The target is an adhesin biosynthesis transcription regulatory protein, or possibly one domain of it, and the binder is a 121-residue nanobody (VHH).

Target sequence: MNYLVQGNESAARLELLLKLTKIESEDIKAALHDHLVRGFKASHAAHINNVQQQNFVRAYKKLNSIAQIVEQIKELDWAHFKKQI

Starting binder sequence: EVQLVESGGGVVQPGGSLRLSCAASGFTISSYYMYWYRQAAGIERELIARIRPDGRTGYVDSVKGRFTISRDNSENTMYLQMNSLRAEDTGLYYCAKDTLDMLRGHAIYIWGQGTLVTVSS

The site spans helices and loops of the target. It includes a stretch from Gly7 to Glu15, the charged residues Asp27, Asp34 and Arg38, and a more hydrophobic region around Phe40 and Ile48. Numbering is sequential along each chain, rather than by an antibody scheme. All structures and binding effects here, however plausible, are computed predictions and not measurements.

In the starting design, binder Tyr33, Tyr35, Asp98 and Ala107 surround target Arg38. From CDR2, Arg50 and Arg56 form salt bridges with target Asp34 and Asp27, respectively. The framework also takes part, with Leu47 against target Phe40 and Ile48, Val60 against His44, and Asp61 against His47. Each trial alters the best binder so far, called the baseline, and is compared with it.

## Trial 1: Asp98Leu and His106Asp

With Asp98Leu and His106Asp, both in CDR3, predicted affinity is far lower. In the baseline, Asp98 forms a salt bridge with target Arg38, and His106 hydrogen-bonds to the backbone of target Gly7. The variant cannot be placed reliably on the target. Leucine has no charge to offer the arginine, and aspartate may not reproduce the histidine's bond, so either substitution could be responsible. Neither is kept.

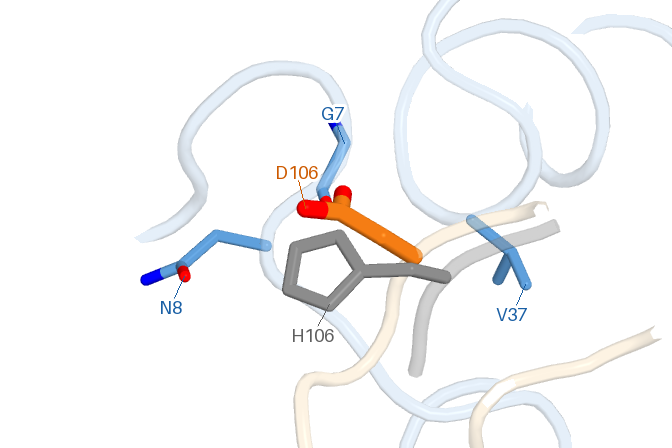
His106Asp near target Gly7, Asn8 and Val37, with the variant laid onto the earlier pose and the old side chain in gray, the new in orange and target residues in blue. Here and below, any dashes link polar atoms that lie close in one sampled model; the text counts only contacts that most of the models share.

## Trial 2: Arg50Met and Gly105Leu

Pairing Arg50Met in CDR2 with Gly105Leu in CDR3 gives much lower predicted affinity. Arg50 normally pairs with target Asp34, hydrogen-bonds to Asn49 and rests against Ile48, although it lies near the like charge of Arg38. Gly105 only grazes target Glu9, Ser10 and Val37. No dependable binding mode emerges. Methionine cannot make the arginine's salt bridge, a plausible cause, but added bulk at position 105 may also matter.

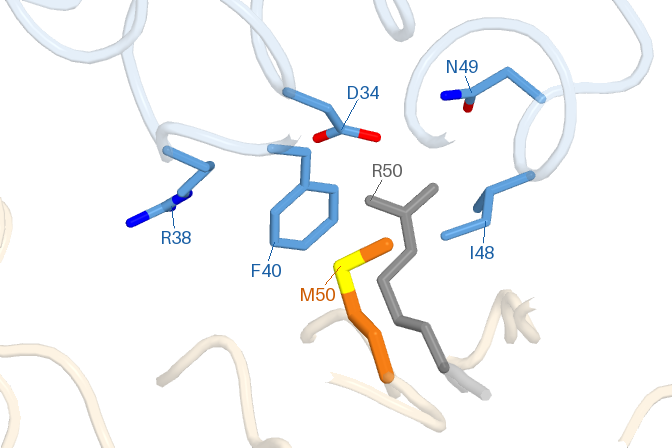
Arg50Met with target Asp34, Arg38, Phe40, Ile48 and Asn49.

## Trial 3: Asp98Glu

Asp98Glu in CDR3 yields higher predicted affinity. Glutamate retains the salt bridge with target Arg38 and also packs against that residue. Its extra methylene probably lets the same charge meet the arginine more comfortably. Elsewhere, framework Lys64 gains a hydrogen bond to the backbone of target His47. This variant becomes the baseline.

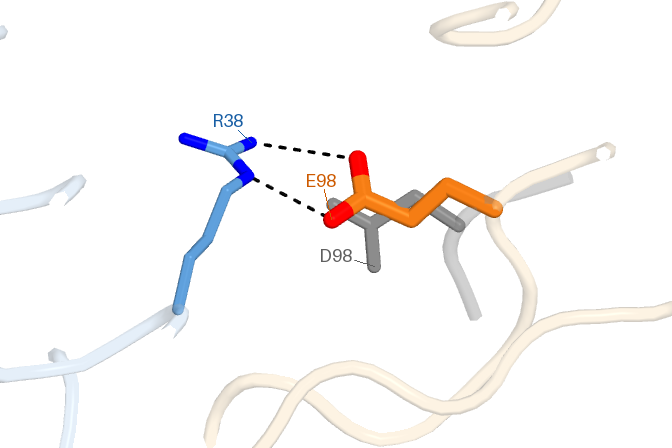
Asp98Glu beside target Arg38.

## Trial 4: Arg50Glu and Gly105Glu

When Arg50Glu and Gly105Glu are combined, predicted affinity is far lower. The complex is too uncertain to assign new contacts. In the baseline arrangement, Glu50 would face target Asp34, the arginine's former partner, and Glu105 would lie near target Glu9. Charge repulsion is therefore plausible at both positions, and the baseline stands.

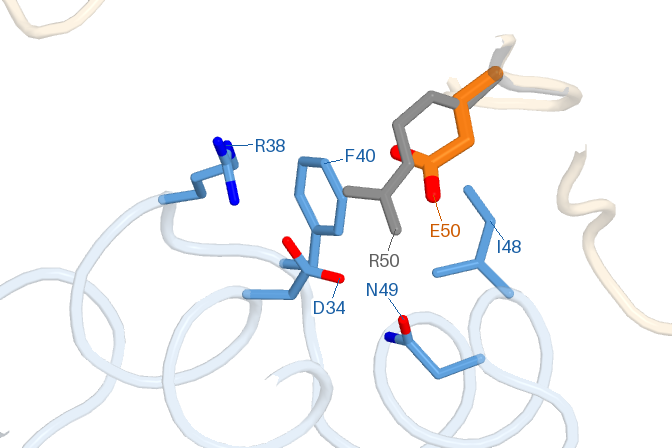
Arg50Glu laid onto the earlier pose, with target Asp34, Arg38, Phe40, Ile48 and Asn49.

## Trial 5: Gly58Phe and Leu103Thr

Gly58Phe in CDR2 and Leu103Thr in CDR3 together leave predicted affinity much lower. Both original residues make only marginal contact, Gly58 with target Ile48 and Leu103 with target Ser10, yet the variant has no well-defined placement. A glycine can matter simply by leaving room, and a phenyl ring may not fit here, although the pairing leaves that unproven.

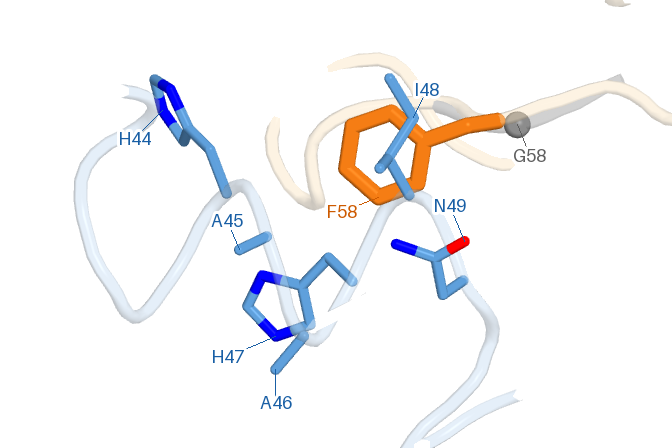
Gly58Phe superimposed on the earlier pose, beside target residues His44 through Asn49.

## Trial 6: Arg50Asn

Arg50Asn alone makes predicted affinity far lower. No convincing complex is obtained. Asparagine can form hydrogen bonds, but it is short and neutral, so it probably cannot engage target Asp34, Ile48 and Asn49 as arginine does. Any relief from removing a positive charge near target Arg38 appears too small to compensate.

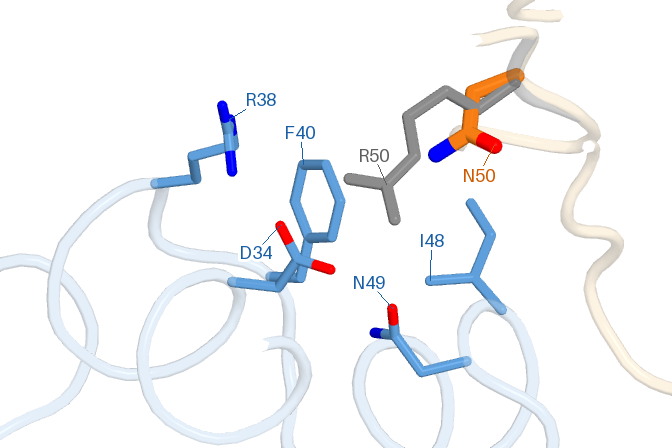
Arg50Asn laid onto the earlier pose, among target Asp34, Arg38, Phe40, Ile48 and Asn49.

## Trial 7: Ala107Glu

After Ala107Glu in CDR3, predicted affinity is about the same. Glutamate preserves the alanine's packing against target Arg38 and adds both a salt bridge to it and a hydrogen bond to target His33. Binder Glu98, however, stops packing against that arginine. The two glutamates may compete for one partner, or the cost of stripping water from another charge may offset the new bonds. Ala107 is retained.

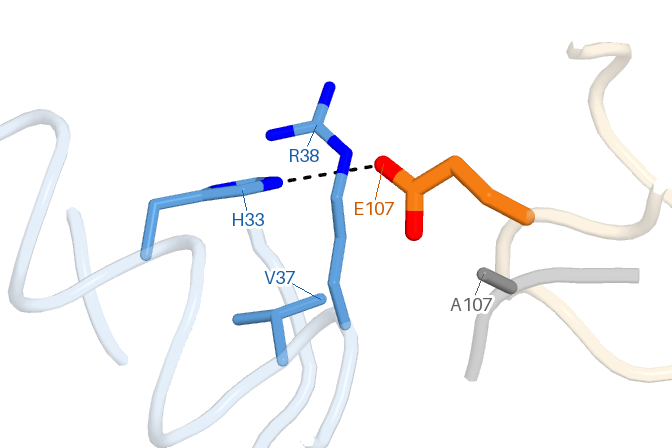
Ala107Glu with target His33, Val37 and Arg38.

## Trial 8: Tyr109Met

The CDR3 substitution Tyr109Met results in lower predicted affinity. Both side chains merely brush target Phe40, so the contacts do not explain the difference. The tyrosine might help support the shape of the loop, and it stays in the baseline.

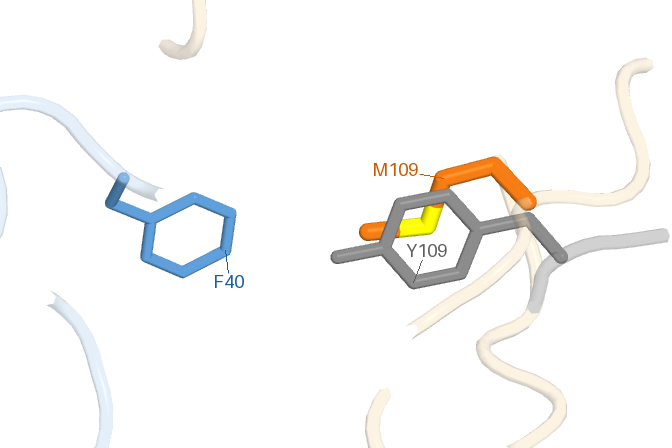
Tyr109Met near target Phe40.

## Trial 9: Leu103Ala

Leu103Ala leaves predicted affinity essentially unchanged and is not adopted. Leucine has a glancing contact with target Ser10, whereas alanine has no persistent partner. The large side chain thus seems dispensable in this baseline. That points toward Gly58Phe as the problem in trial 5, although threonine need not behave like alanine.

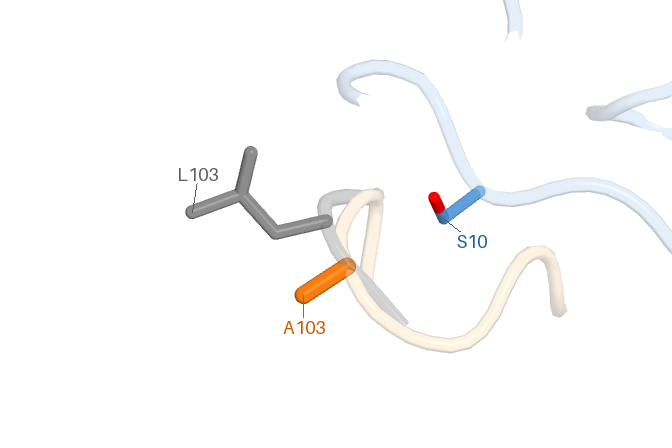
Leu103Ala near target Ser10.

## Trial 10: Tyr33Thr and Gly105Val

For Tyr33Thr in CDR1 combined with Gly105Val, predicted affinity is much lower. Tyr33 lies against target Arg38, which threonine scarcely reaches. Val105 meanwhile packs against target Asn8, Glu9 and Ser10, binder Arg52 gains a hydrogen bond to target Asn49, and binder Met102 meets target Ala12. Losing an aromatic ring beside the arginine may outweigh these additions, or the branched valine may strain CDR3. The two effects cannot be separated.

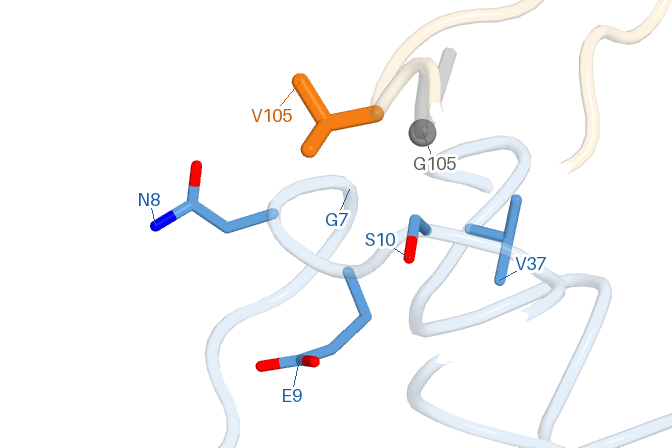
Gly105Val with target Gly7, Asn8, Glu9, Ser10 and Val37.

## Trial 11: Tyr35Phe

With Tyr35Phe in CDR1, predicted affinity is far lower. Both rings sit against target Phe40, so that contact does not account for the loss. The only chemical difference is the hydroxyl group. Tyr35 hydrogen-bonds to target Arg38 in the starting design, which suggests a polar role for the hydroxyl, although that bond is not evident in the current baseline.

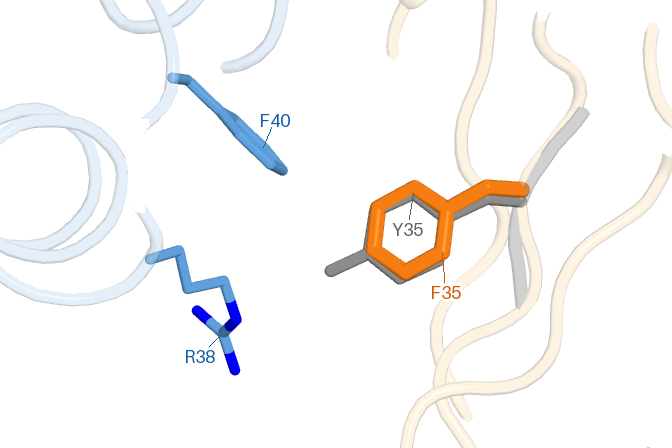
Tyr35Phe with target Arg38 and Phe40.

## Trial 12: Met102Tyr and Gly105Pro

Met102Tyr and Gly105Pro, both in CDR3, together give higher predicted affinity. In the baseline, Met102 rests on target Arg38, and Gly105 skims target Gly7, Glu9 and Val37. Tyr102 instead lies against target Ala11 and Ala12, makes backbone-to-backbone hydrogen bonds with them, and hydrogen-bonds to Glu15. Pro105 packs against target Asn8 and Glu9.

Proline restricts the backbone and may hold the loop in a shape that suits this stretch of the target. Neither substitution can be credited alone, and both enter the baseline.

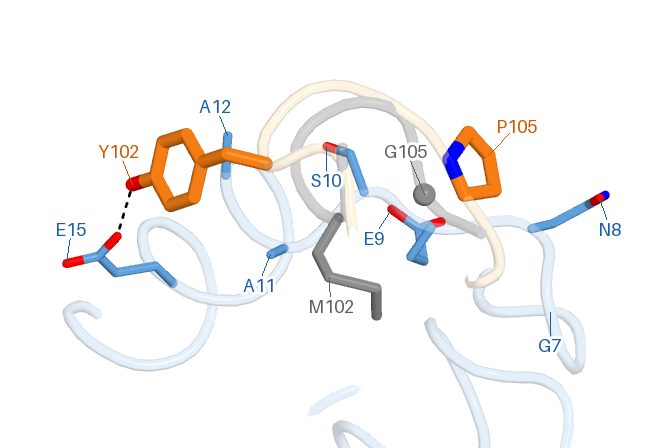
Met102Tyr and Gly105Pro, with the old binder laid onto the new pose, beside target Gly7 through Ala12 and Glu15.

## Trial 13: Leu100Ile and Leu103Ser

A variant carrying Leu100Ile and Leu103Ser in CDR3 has lower predicted affinity. Leu100 lightly touches target His33, Val37 and Arg38, and isoleucine loses the Val37 contact. At position 103, serine keeps a faint contact with target Ser10 but loses one with Ala12. Such small differences explain little. The earlier tolerance of Leu103Ala hints that branching at position 100 is the cost, but the loop has changed since that trial.

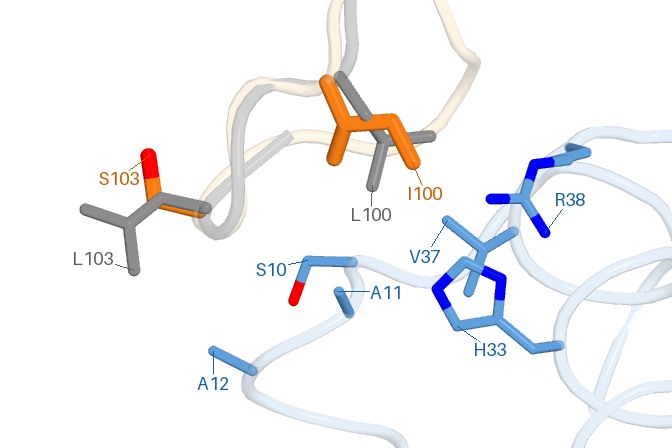
Leu100Ile and Leu103Ser with target Ser10, Ala11, Ala12, His33, Val37 and Arg38.

## Trial 14: Arg50Phe

Arg50Phe produces much lower predicted affinity. The binder's position on the target becomes uncertain. A phenyl ring might in principle suit target Ile48, but it offers neither a charge for Asp34 nor a hydrogen-bonding group for Asn49. Taken with the methionine, glutamate and asparagine variants, this suggests that position 50 needs arginine's combination of reach, positive charge and hydrogen-bond donors.

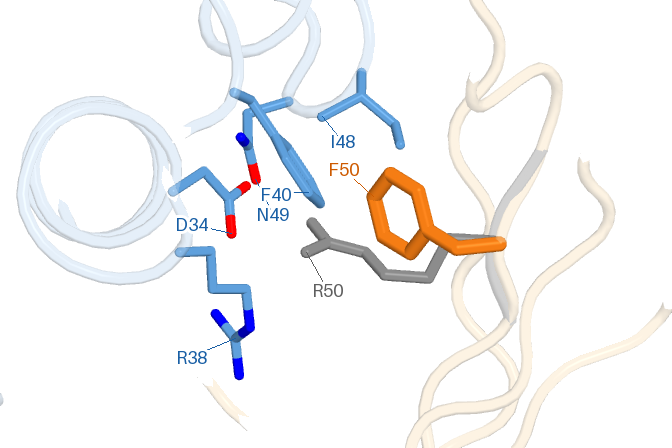
Arg50Phe superimposed on the earlier pose, with target Asp34, Arg38, Phe40, Ile48 and Asn49.

## Trial 15: Gly58Asn and Tyr109Phe

When Gly58Asn accompanies Tyr109Phe, predicted affinity is far lower. Asn58 packs against target Ile48 and hydrogen-bonds to its backbone, while Phe109 loses the tyrosine's slight contact with target Phe40. Binder Arg52 gains a bond to target Asn49, and binder Leu100 settles against target Val37.

However, binder Tyr35, Arg50 and Val60 lose their packing against target Phe40, Ile48 and His44, respectively. A side chain at position 58 may wedge this part of the interface apart, consistent with trial 5, though a cost from Tyr109Phe cannot be excluded.

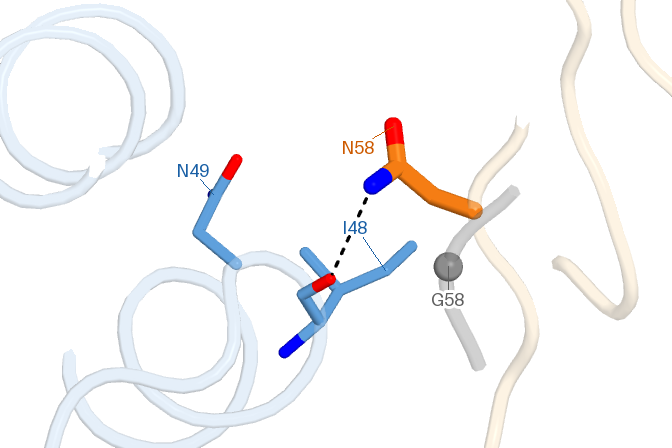
Gly58Asn beside target Ile48 and Asn49.

## Trial 16: His106Gln

His106Gln in CDR3 leads to higher predicted affinity. In the current baseline, His106 makes a backbone-to-backbone hydrogen bond with target Val37. Glutamine keeps it, packs against target Gly7 and hydrogen-bonds to that residue's backbone, while binder Leu100 gains packing against target Val37. The flexible amide probably reaches the target backbone more easily than the histidine ring does in this version of the loop. The substitution is carried forward.

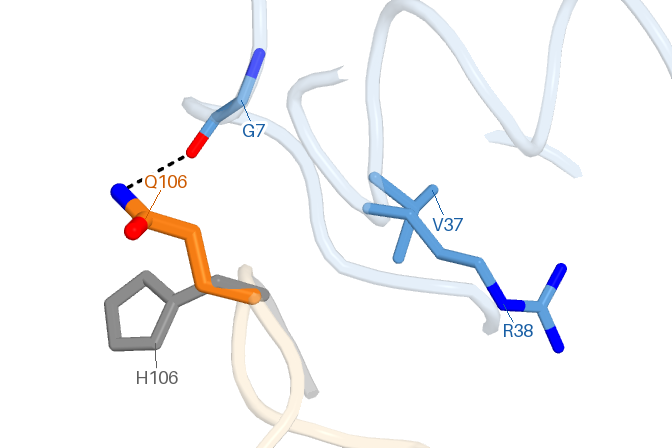
His106Gln with target Gly7, Val37 and Arg38.

## Trial 17: Tyr102Pro

Tyr102Pro makes little difference to predicted affinity. Proline preserves the backbone hydrogen bonding with target Ala11 and Ala12, but gives up the packing against them and the bond to Glu15. Binder Leu100 also loses its packing against target Val37. Backbone placement may therefore matter more here than the tyrosine side chain, or proline's rigidity may make up for the lost contacts. Tyr102 is retained.

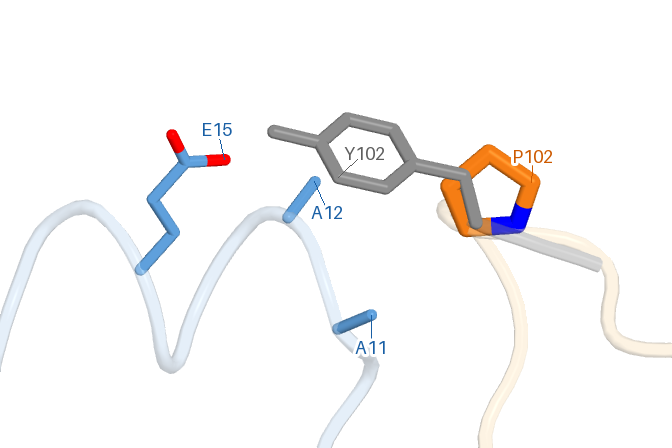
Tyr102Pro beside target Ala11, Ala12 and Glu15.

## The resulting design

The best design overall is that of trial 16, which carries Asp98Glu, Met102Tyr, Gly105Pro and His106Gln. Its predicted affinity is far higher than that of the starting design, and its interface is modelled with confidence.

Final binder sequence: EVQLVESGGGVVQPGGSLRLSCAASGFTISSYYMYWYRQAAGIERELIARIRPDGRTGYVDSVKGRFTISRDNSENTMYLQMNSLRAEDTGLYYCAKETLDYLRPQAIYIWGQGTLVTVSS

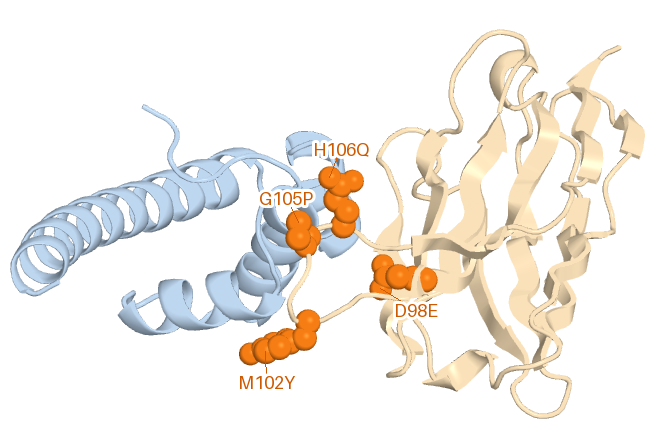
The whole final complex, with the target in pale blue, the binder in pale orange and the side chains that differ from the start as orange spheres.

The predictions favor a binder that complements the target's charges. They call for arginine at binder position 50, facing target Asp34 and Asn49, and prefer glutamate to aspartate at position 98, facing target Arg38. Beside that target arginine, they favor binder Tyr35 with its hydroxyl intact and, less certainly, Tyr33. Binder Arg56 and framework Leu47, Val60, Asp61 and Lys64 also form part of the interface, but their preferences are untested.

Along target Gly7 to Glu15, the favored CDR3 bonds to the target backbone, with glutamine at 106 and proline at 105 accompanied by tyrosine or proline at 102. Keeping binder Gly58, Leu100 and Tyr109 is prudent, although the evidence for the first two comes only from paired substitutions. Alanine at 103 and glutamate at 107 are tolerated where tested, without benefit.

The predictions argue against replacing binder Arg50 or removing the Tyr35 hydroxyl, and probably against losing the negative charge at 98 or adding a side chain at 58. New contacts appear to bring little when they displace established packing around target Arg38, Phe40 and Ile48.